Student: The target is a bacterial DUF5615 domain-containing protein: MKLKLDENLSRHLKPVLASLGHDVLTAADESLLSRPDTEIAAAAFKEARILLTLDIEFADLRKYPPGTHPGIILFRPPSFGPLSVNTFIADFIRSADLSRFTSCVAIVDPTHVRVRSPKKRP

The starting binder is a nanobody: EVQLVESGGGLVQPGGSLTLSCAASGFTDGPHAMAWYRQAPGKKRELVAGIKSSGSTWYMDSVKGRFTISRDNAKNSVYLQMNSLRAEDTAVYYCATYDYSGDTFKLVWGQGTLVTVSS

Computed backbone of the complex, before any changes:
């Protein structure tokens, strides 16, 4: 999968995700650090990348309607220690089919994933 | 709804082997990623091995080369072949998957199967 890591995610995740066969870019790779969230999202969407983030602003369905972008995954880890956050995200990526989240807005916590999908046709 | 049933746990001597099975039911939309976790007494549950819908596999470092995850899509089953077992492999083993039905993808667990490695 083509992925974009938001600036709030550890750059150490990039080699982990790359070892799983993903095409991964970070905000730093594209000189987007400290840019508004809308510019980071626009870059990910233009590049057809699923955006991985810790920032709840990306879960606003009015700004980011499902079906209008490649996908957004917001992580809500059980604690904010760097190792705990990295392990939480890595274990999700290792154990889930990311293709299931294409064009979705998803919120991932330790016990479940809340997903807003594009509207299904009858 | 997705349901998972593990089997194959038991008592085995160090250096021995076991095959764990996880039978899944309630899938309506093809193969899912499936994973094995384990939880030793007093420890946090940890991811041991996973297999994607594509067939791609992943293993934690301490089991790499000793454990093999595989799947049989016709039976909706996943297996964990455990070789060269060590005392530290003693744990309750759980299979897990995501139920993709509805608007919430729920992480579904089986009941667990106990593996005890002891002389």
């Amino acid at each position: 999968m083509k992925l974009k890591l938001d600036e709030n995610l550890s750059r150490h995740l990039k080699p982990v995700l790359a070892s799983l066969g993903h095409d991964v870019l970070t905000a730093a790779d594209e000189s987007l650090l400290s840019r508004p969230d809308t510019e980071i999202a626009a870059a990910a969407f233009k590049e057809a990348r699923i955006l991985l983030t810790l920032d709840i602003e990306f879960a606003d369905l009015r700004k980011y309607p499902p079906g209008t972008h490649p996908g957004i995954i917001l992580f809500r880890p059980p604690s904010f220690g760097p190792l705990s956050v990295n392990t939480f995200i890595a274990d999700f990526i290792r154990s889930a089919d990311l293709s299931r989240f294409t064009s979705c807005v998803a919120i991932v916590d330790p016990t479940h994933v809340r997903v807003r999908s594009p509207k299904k046709r009858p | 709804e997705v349901q998972l049933v593990e089997s194959g746990g038991g008592l085995v001597q160090p250096g021995g082997s076991l095959t764990l099975s996880c039978a899944a039911s309630g899938f309506t939309d093809g193969p899912h990623a499936m994973a094995w976790y384990r939880q030793a007494p007093g420890k946090k549950r940890e991811l041991v091995a996973g297999i994607k819908s594509s067939g791609s596999t992943w293993y934690m470092d301490s089991v790499k080369g000793r454990f093999t995850i595989s799947r049989d899509n016709a039976k909706n089953s996943v297996y964990l072949q455990m070789n060269s077992l060590r005392a530290e492999d003693t744990a309750v083993y759980y299979c897990a998957t995501y139920d993709y039905s509805g608007d919430t993808f729920k992480l579904v667990w089986g009941q667990g199967t106990l593996v005890t490695v002891s002389s």

Where do they meet?

Tutor: Every structure and outcome here is a computed prediction, with nothing measured in a lab. Numbering runs sequentially along each chain, not by an antibody scheme. The target offers a helix bearing Asp91 to Ser95, a loop with Ala96 and Asp97, helical Arg100 and Phe101, and a strand from His112 to Arg116. The binder's CDR1 and CDR2 loops gather around that target loop, while CDR3 pairs with the strand.

Student: What happens with tryptophan 58 to tyrosine, tyrosine 98 to glutamate, tyrosine 100 to isoleucine and leucine 107 to tyrosine in the binder?

Tutor: Predicted affinity falls sharply, and no reliable pose emerges. Binder Tyr98 lies against target Phe92, Ala96 and Val113, a greasy patch that probably suits glutamate poorly, though any of the changes may contribute.

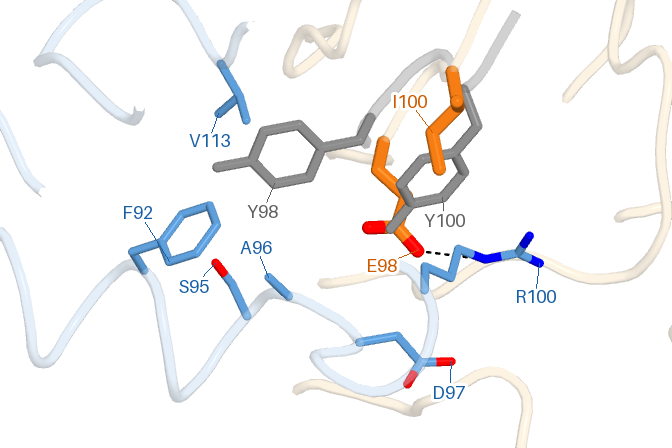
Tyrosine 98 to glutamate and tyrosine 100 to isoleucine near target Phe92 and Arg100, with old side chains gray, new ones orange and target residues blue. These views use one predicted model apiece and draw its polar contacts as dashes; some don't hold up in repeat predictions, and the text doesn't count them.

Student: And tyrosine 98 to tryptophan alone?

Tutor: It is predicted to be advantageous and becomes the working design. The larger ring keeps that patch, reaches target Thr111 and His112, and hydrogen-bonds to Ser95. Fuller coverage plus a polar anchor likely explains the gain.

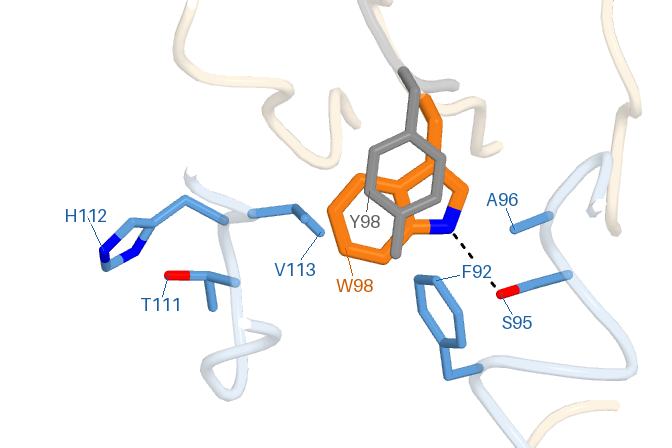
Tyrosine 98 to tryptophan among target Phe92, Ser95 and Val113.

Student: Tyrosine 100 to phenylalanine with aspartate 103 to alanine?

Tutor: This mutant underperforms in silico and cannot be placed confidently. Binder Tyr100 hydrogen-bonds to target Asp97's backbone, and phenylalanine lacks its hydroxyl. That may matter, but the alanine's effect cannot be separated.

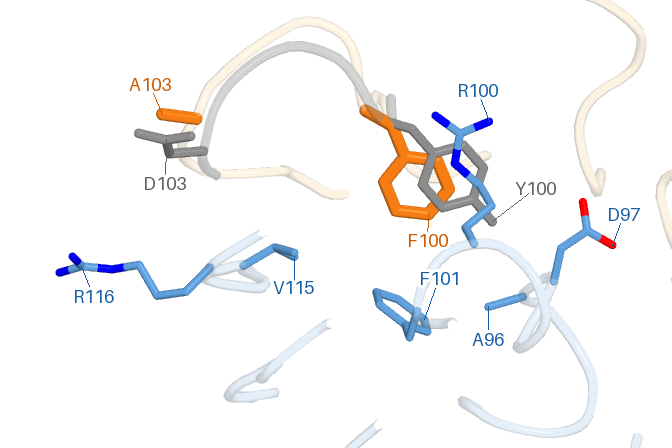
Tyrosine 100 to phenylalanine and aspartate 103 to alanine near target Asp97 and Val115.

Student: Aspartate 103 to leucine with phenylalanine 105 to isoleucine?

Tutor: The pair is predicted to be tolerated, without gain. Binder Leu103 loses the backbone bond to target Val115, but Ile105, still hydrophobic, keeps the packing on target Phe101 and Val115.

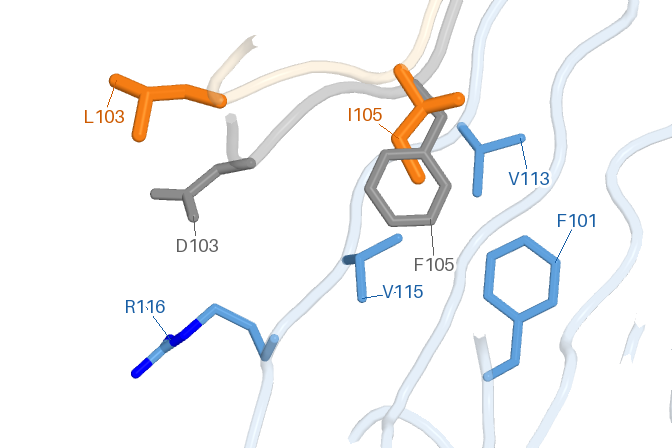
Aspartate 103 to leucine and phenylalanine 105 to isoleucine beside target Phe101 and Val115.

Student: How about threonine 104 to isoleucine and leucine 107 to arginine?

Tutor: Predicted affinity rises, and both join the working design. Binder Ile104 rests on target His112, as threonine does. Arg107 trades a backbone bond with target Thr111 for a salt bridge to Asp91 and a hydrogen bond to Ser95, and binder Tyr37 also engages Asp91. The charge pairing plausibly helps, though neither change is tested alone.

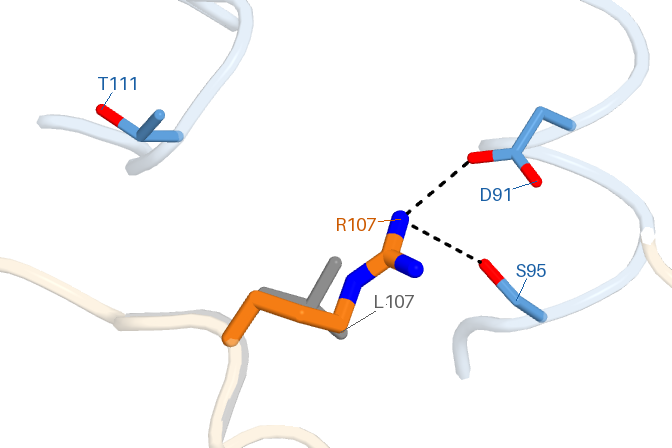
Leucine 107 to arginine with target Asp91, Ser95 and Thr111.

Student: Phenylalanine 105 to leucine?

Tutor: The predicted effect is neutral, so phenylalanine stays. Leucine still touches target Phe101 and Val115 and keeps the backbone bond to Val113, suggesting that a ring is optional.

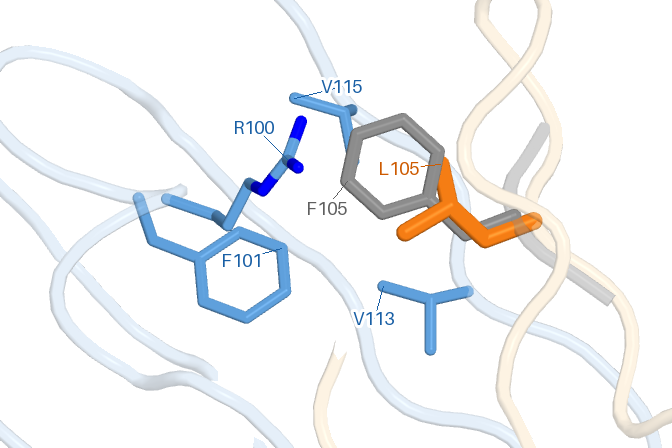
Phenylalanine 105 to leucine beside target Phe101, Val113 and Val115.

Student: What of aspartate 29 to asparagine, glycine 30 to glutamate, lysine 52 to alanine and aspartate 103 to serine?

Tutor: Together they are predicted to be damaging. Binder Glu30 takes over Asp29's salt bridge to target Arg100, and Ser103 keeps its backbone bond. Alanine, however, cannot replace lysine's hydrogen bonds to the backbone of target Ile93, Arg94 and Ala96, a possible cause.

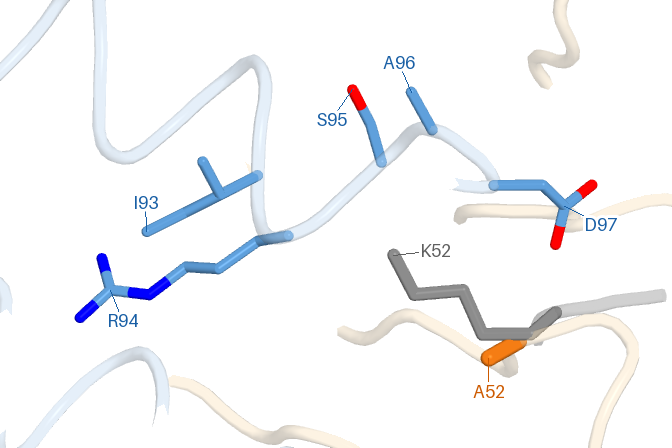
Lysine 52 to alanine near target Ile93, Arg94 and Ala96.

Student: Alanine 33 to lysine with aspartate 103 to glutamate?

Tutor: Predicted affinity holds level, and neither is kept. Binder Lys33 takes those same backbone bonds from Lys52, which turns to target Leu20, so this looks like an even exchange. Glu103 preserves the strand pairing.

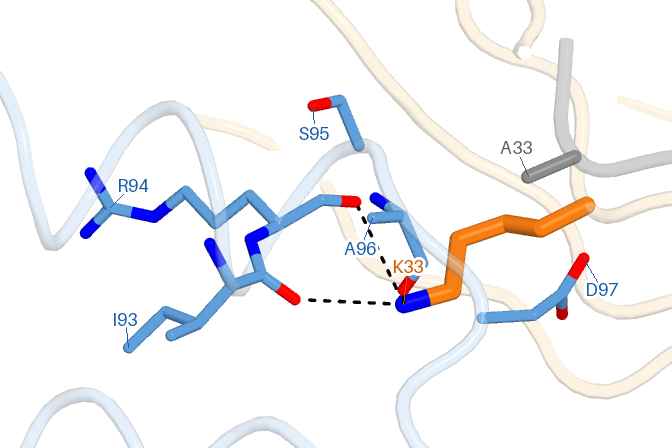
Alanine 33 to lysine near target Ile93, Arg94 and Ala96.

Student: And phenylalanine 105 to lysine?

Tutor: The predicted effect is negative. The backbone bond to target Val113 survives, but contact with Phe101 goes, and binder Trp98 loses its bonds to target Ser95. A charge probably sits badly on this nonpolar surface.

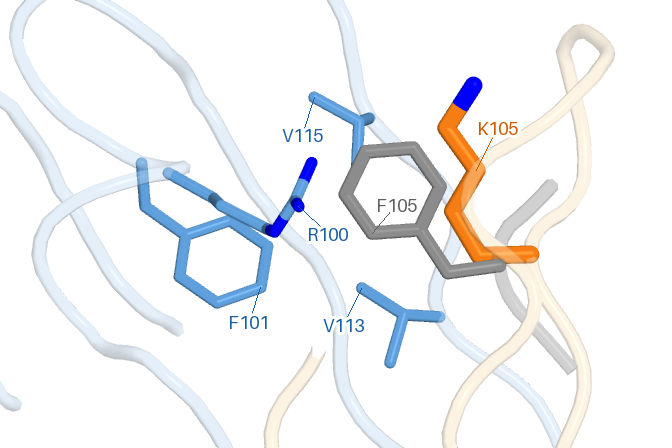
Phenylalanine 105 to lysine beside target Phe101 and Val113.

Student: Serine 53 to glutamine with arginine 107 to serine?

Tutor: That mutant underperforms badly in silico. Binder Gln53 loses serine's hydrogen bonds to target Asp97, while Ser107 returns to target Thr111, abandoning the Asp91 salt bridge. Two polar anchors vanish together, and either could matter.

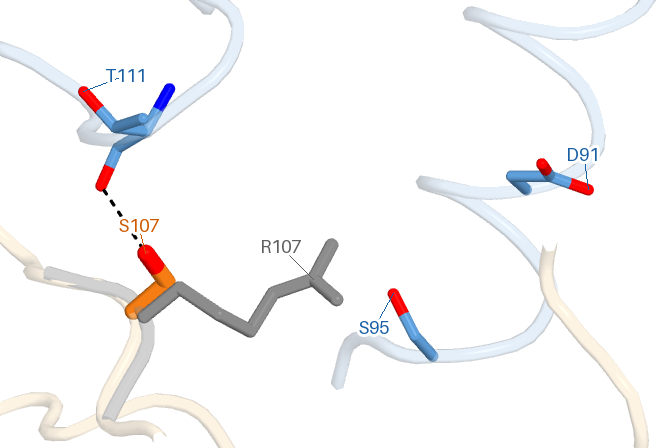
Arginine 107 to serine with target Asp91, Ser95 and Thr111.

Student: What about alanine 33 to lysine, serine 53 to lysine, tyrosine 100 to serine and isoleucine 104 to methionine?

Tutor: Predicted affinity falls steeply, leaving no trustworthy pose. In the working design, binder Ala33, Ser53 and Tyr100 all bond to target Asp97, so disturbing that cluster is a reasonable guess.

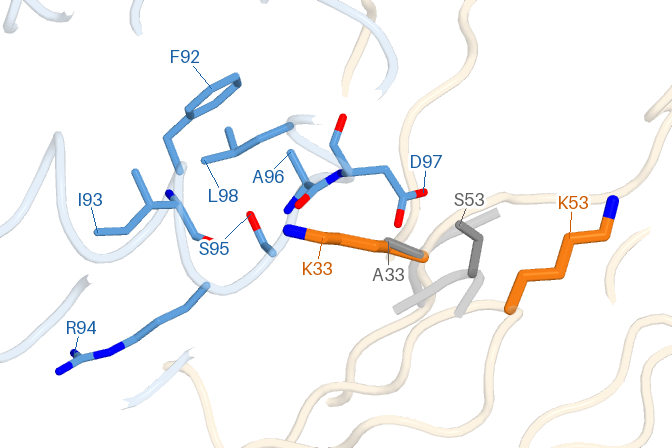
Alanine 33 to lysine and serine 53 to lysine, laid onto the working design's pose near target Ala96 and Asp97.

Student: Tryptophan 58 to glutamate, tryptophan 98 to asparagine, tyrosine 100 to arginine and isoleucine 104 to methionine?

Tutor: These are predicted to be severely damaging, and the placement is uncertain. Three aromatic residues become polar or charged, presumably sacrificing packing, including binder Trp58's against target Leu20 and Arg94.

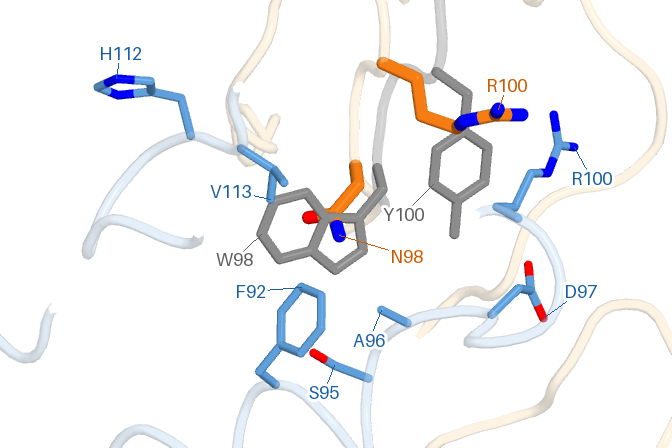
Tryptophan 98 to asparagine and tyrosine 100 to arginine, laid onto the working design's pose near target Phe92 and Arg100.

Student: Proline 31 to tyrosine, tryptophan 58 to serine, tryptophan 98 to methionine and isoleucine 104 to tryptophan?

Tutor: The predicted effect is strongly negative. With no dependable pose, one can only suspect that new rings elsewhere fail to replace the broad surfaces of binder Trp58 and Trp98.

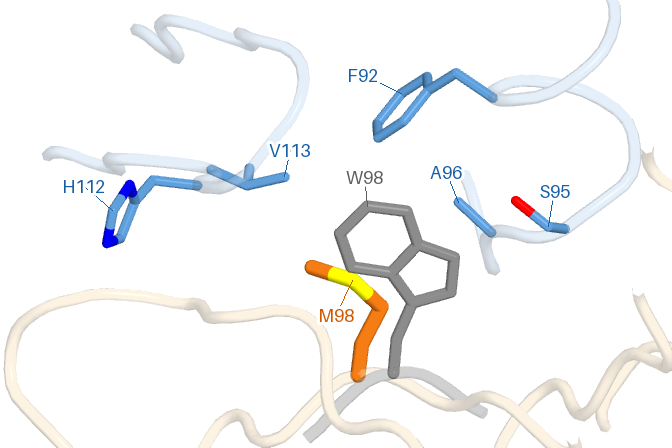
Tryptophan 98 to methionine among target Phe92, Ser95 and Val113.

Student: How do histidine 32 to asparagine, alanine 33 to aspartate, tyrosine 100 to tryptophan and phenylalanine 105 to tyrosine fare?

Tutor: They are predicted to be tolerated, but are not carried forward. Binder Asn32 makes no steady contact, Asp33 sits near like-charged target Asp97, and binder Lys52 loses its backbone bonds. New packing, including binder Trp100 on target Val115, may compensate.

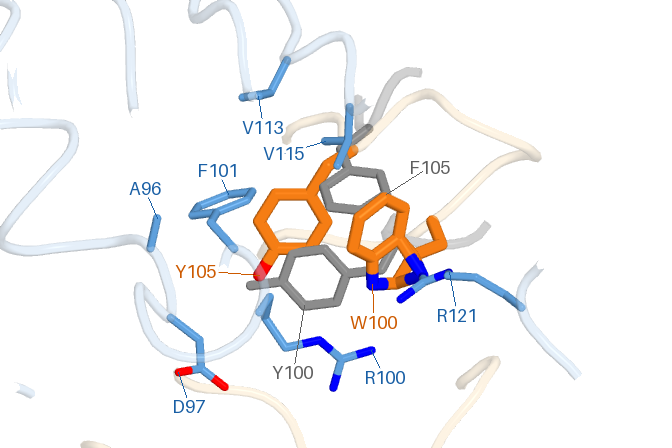
Tyrosine 100 to tryptophan and phenylalanine 105 to tyrosine near target Phe101 and Val115.

Student: Alanine 33 to leucine with phenylalanine 105 to histidine?

Tutor: It is roughly a tie in silico, so the working design stands. Binder Leu33 shifts from target Ala96 to Ser95. His105 keeps the bond to target Val113 but leaves Phe101, so losing that contact alone seems insufficient to explain lysine's result there.

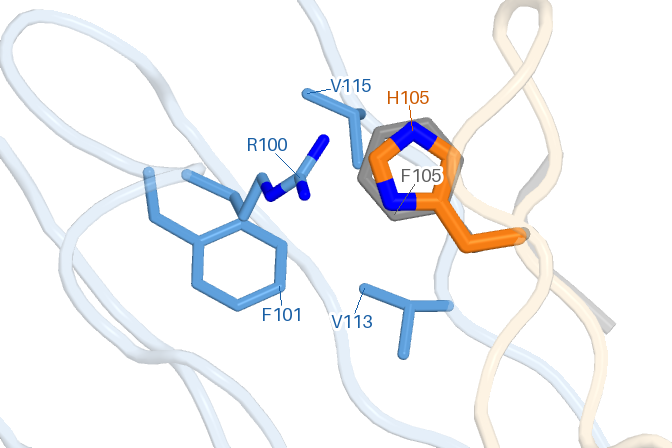
Phenylalanine 105 to histidine beside target Phe101, Val113 and Val115.

Student: Alanine 33 to glycine, lysine 52 to asparagine, serine 53 to isoleucine and isoleucine 104 to valine?

Tutor: Predicted affinity falls. Binder Val104 still meets target His112, but the other three positions give up their hydrogen bonds to the target's helix end and Asp97, the likelier cost.

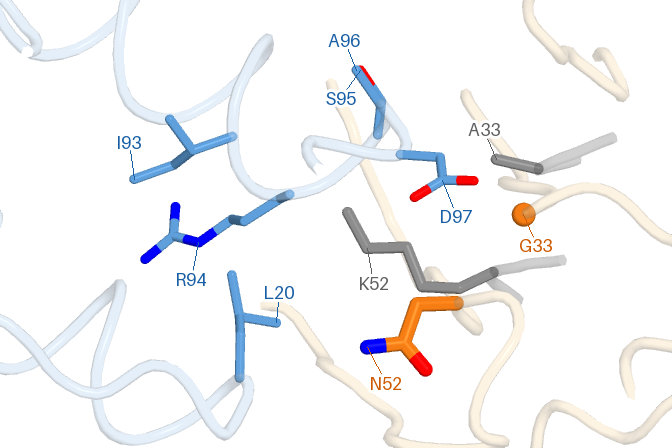
Alanine 33 to glycine and lysine 52 to asparagine near target Leu20, Ala96 and Asp97.

Student: Serine 53 to arginine with tyrosine 100 to glutamate?

Tutor: This pair is predicted to be damaging. Binder Glu100 gains a salt bridge to target Arg100, but binder Asp29 loses its own, and several hydrogen bonds to target Asp97 disappear. Complementary charges apparently do not repay those losses.

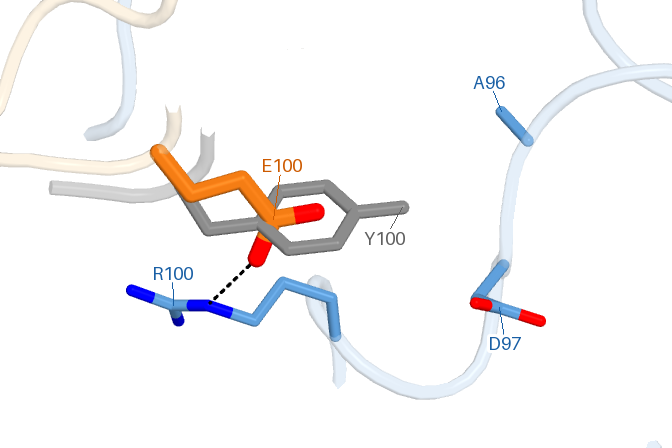
Tyrosine 100 to glutamate near target Asp97 and Arg100.

Student: Histidine 32 to asparagine, tryptophan 58 to tyrosine, tyrosine 100 to glutamine and phenylalanine 105 to tyrosine?

Tutor: This mutant outperforms the working design in silico and replaces it. Binder Asn32 only grazes the target, like histidine, and Tyr58 preserves the packing on target Leu20 and Arg94. Gln100 exchanges bonds to target Asp97 for one to Arg100, which binder Tyr105 now also touches. Engaging that arginine may help, but no single change can be credited.

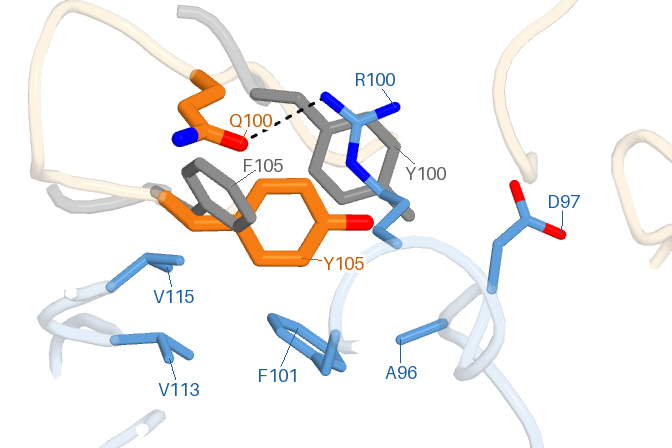
Tyrosine 100 to glutamine and phenylalanine 105 to tyrosine near target Arg100 and Phe101.

Student: Which design is best overall?

Tutor: That one, which far outperforms the start in silico, although its predicted interface is only moderately confident. It carries Asn32, Tyr58, Trp98, Gln100, Ile104, Tyr105 and Arg107: EVQLVESGGGLVQPGGSLTLSCAASGFTDGPNAMAWYRQAPGKKRELVAGIKSSGSTYYMDSVKGRFTISRDNAKNSVYLQMNSLRAEDTAVYYCATWDQSGDIYKRVWGQGTLVTVSS

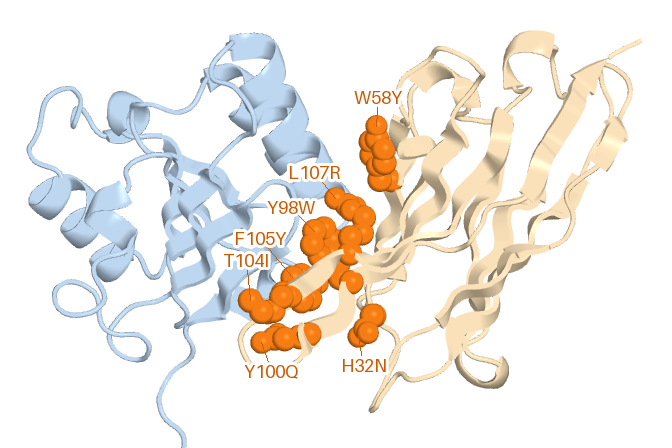
The final complex, with the target pale blue, the binder pale orange and side chains differing from the start as orange spheres.

Student: So what does this target want from a binder?

Tutor: The predictions favor tryptophan at binder position 98, covering target Phe92 and Ala96 and bonding to Ser95; it is the only gain traced to a single change. On evidence from combined changes, they also favor binder Arg107 opposite target Asp91, Lys52 at the target helix's end, a small hydrogen-bonding Ser53 against target Asp97, and an aromatic residue at 58. Along the target strand, they favor backbone pairing, with a nonpolar side chain at binder 104 and an uncharged, fairly bulky one at 105. Binder positions 33 and 103 are more permissive, and 100 can take glutamine in the final combination.

They argue against lysine at 105, against stripping the rings from 58 and 98, and against replacing Lys52 or Ser53, since every mutant doing so underperforms in silico. A new salt bridge that merely displaces an existing one shows no predicted benefit.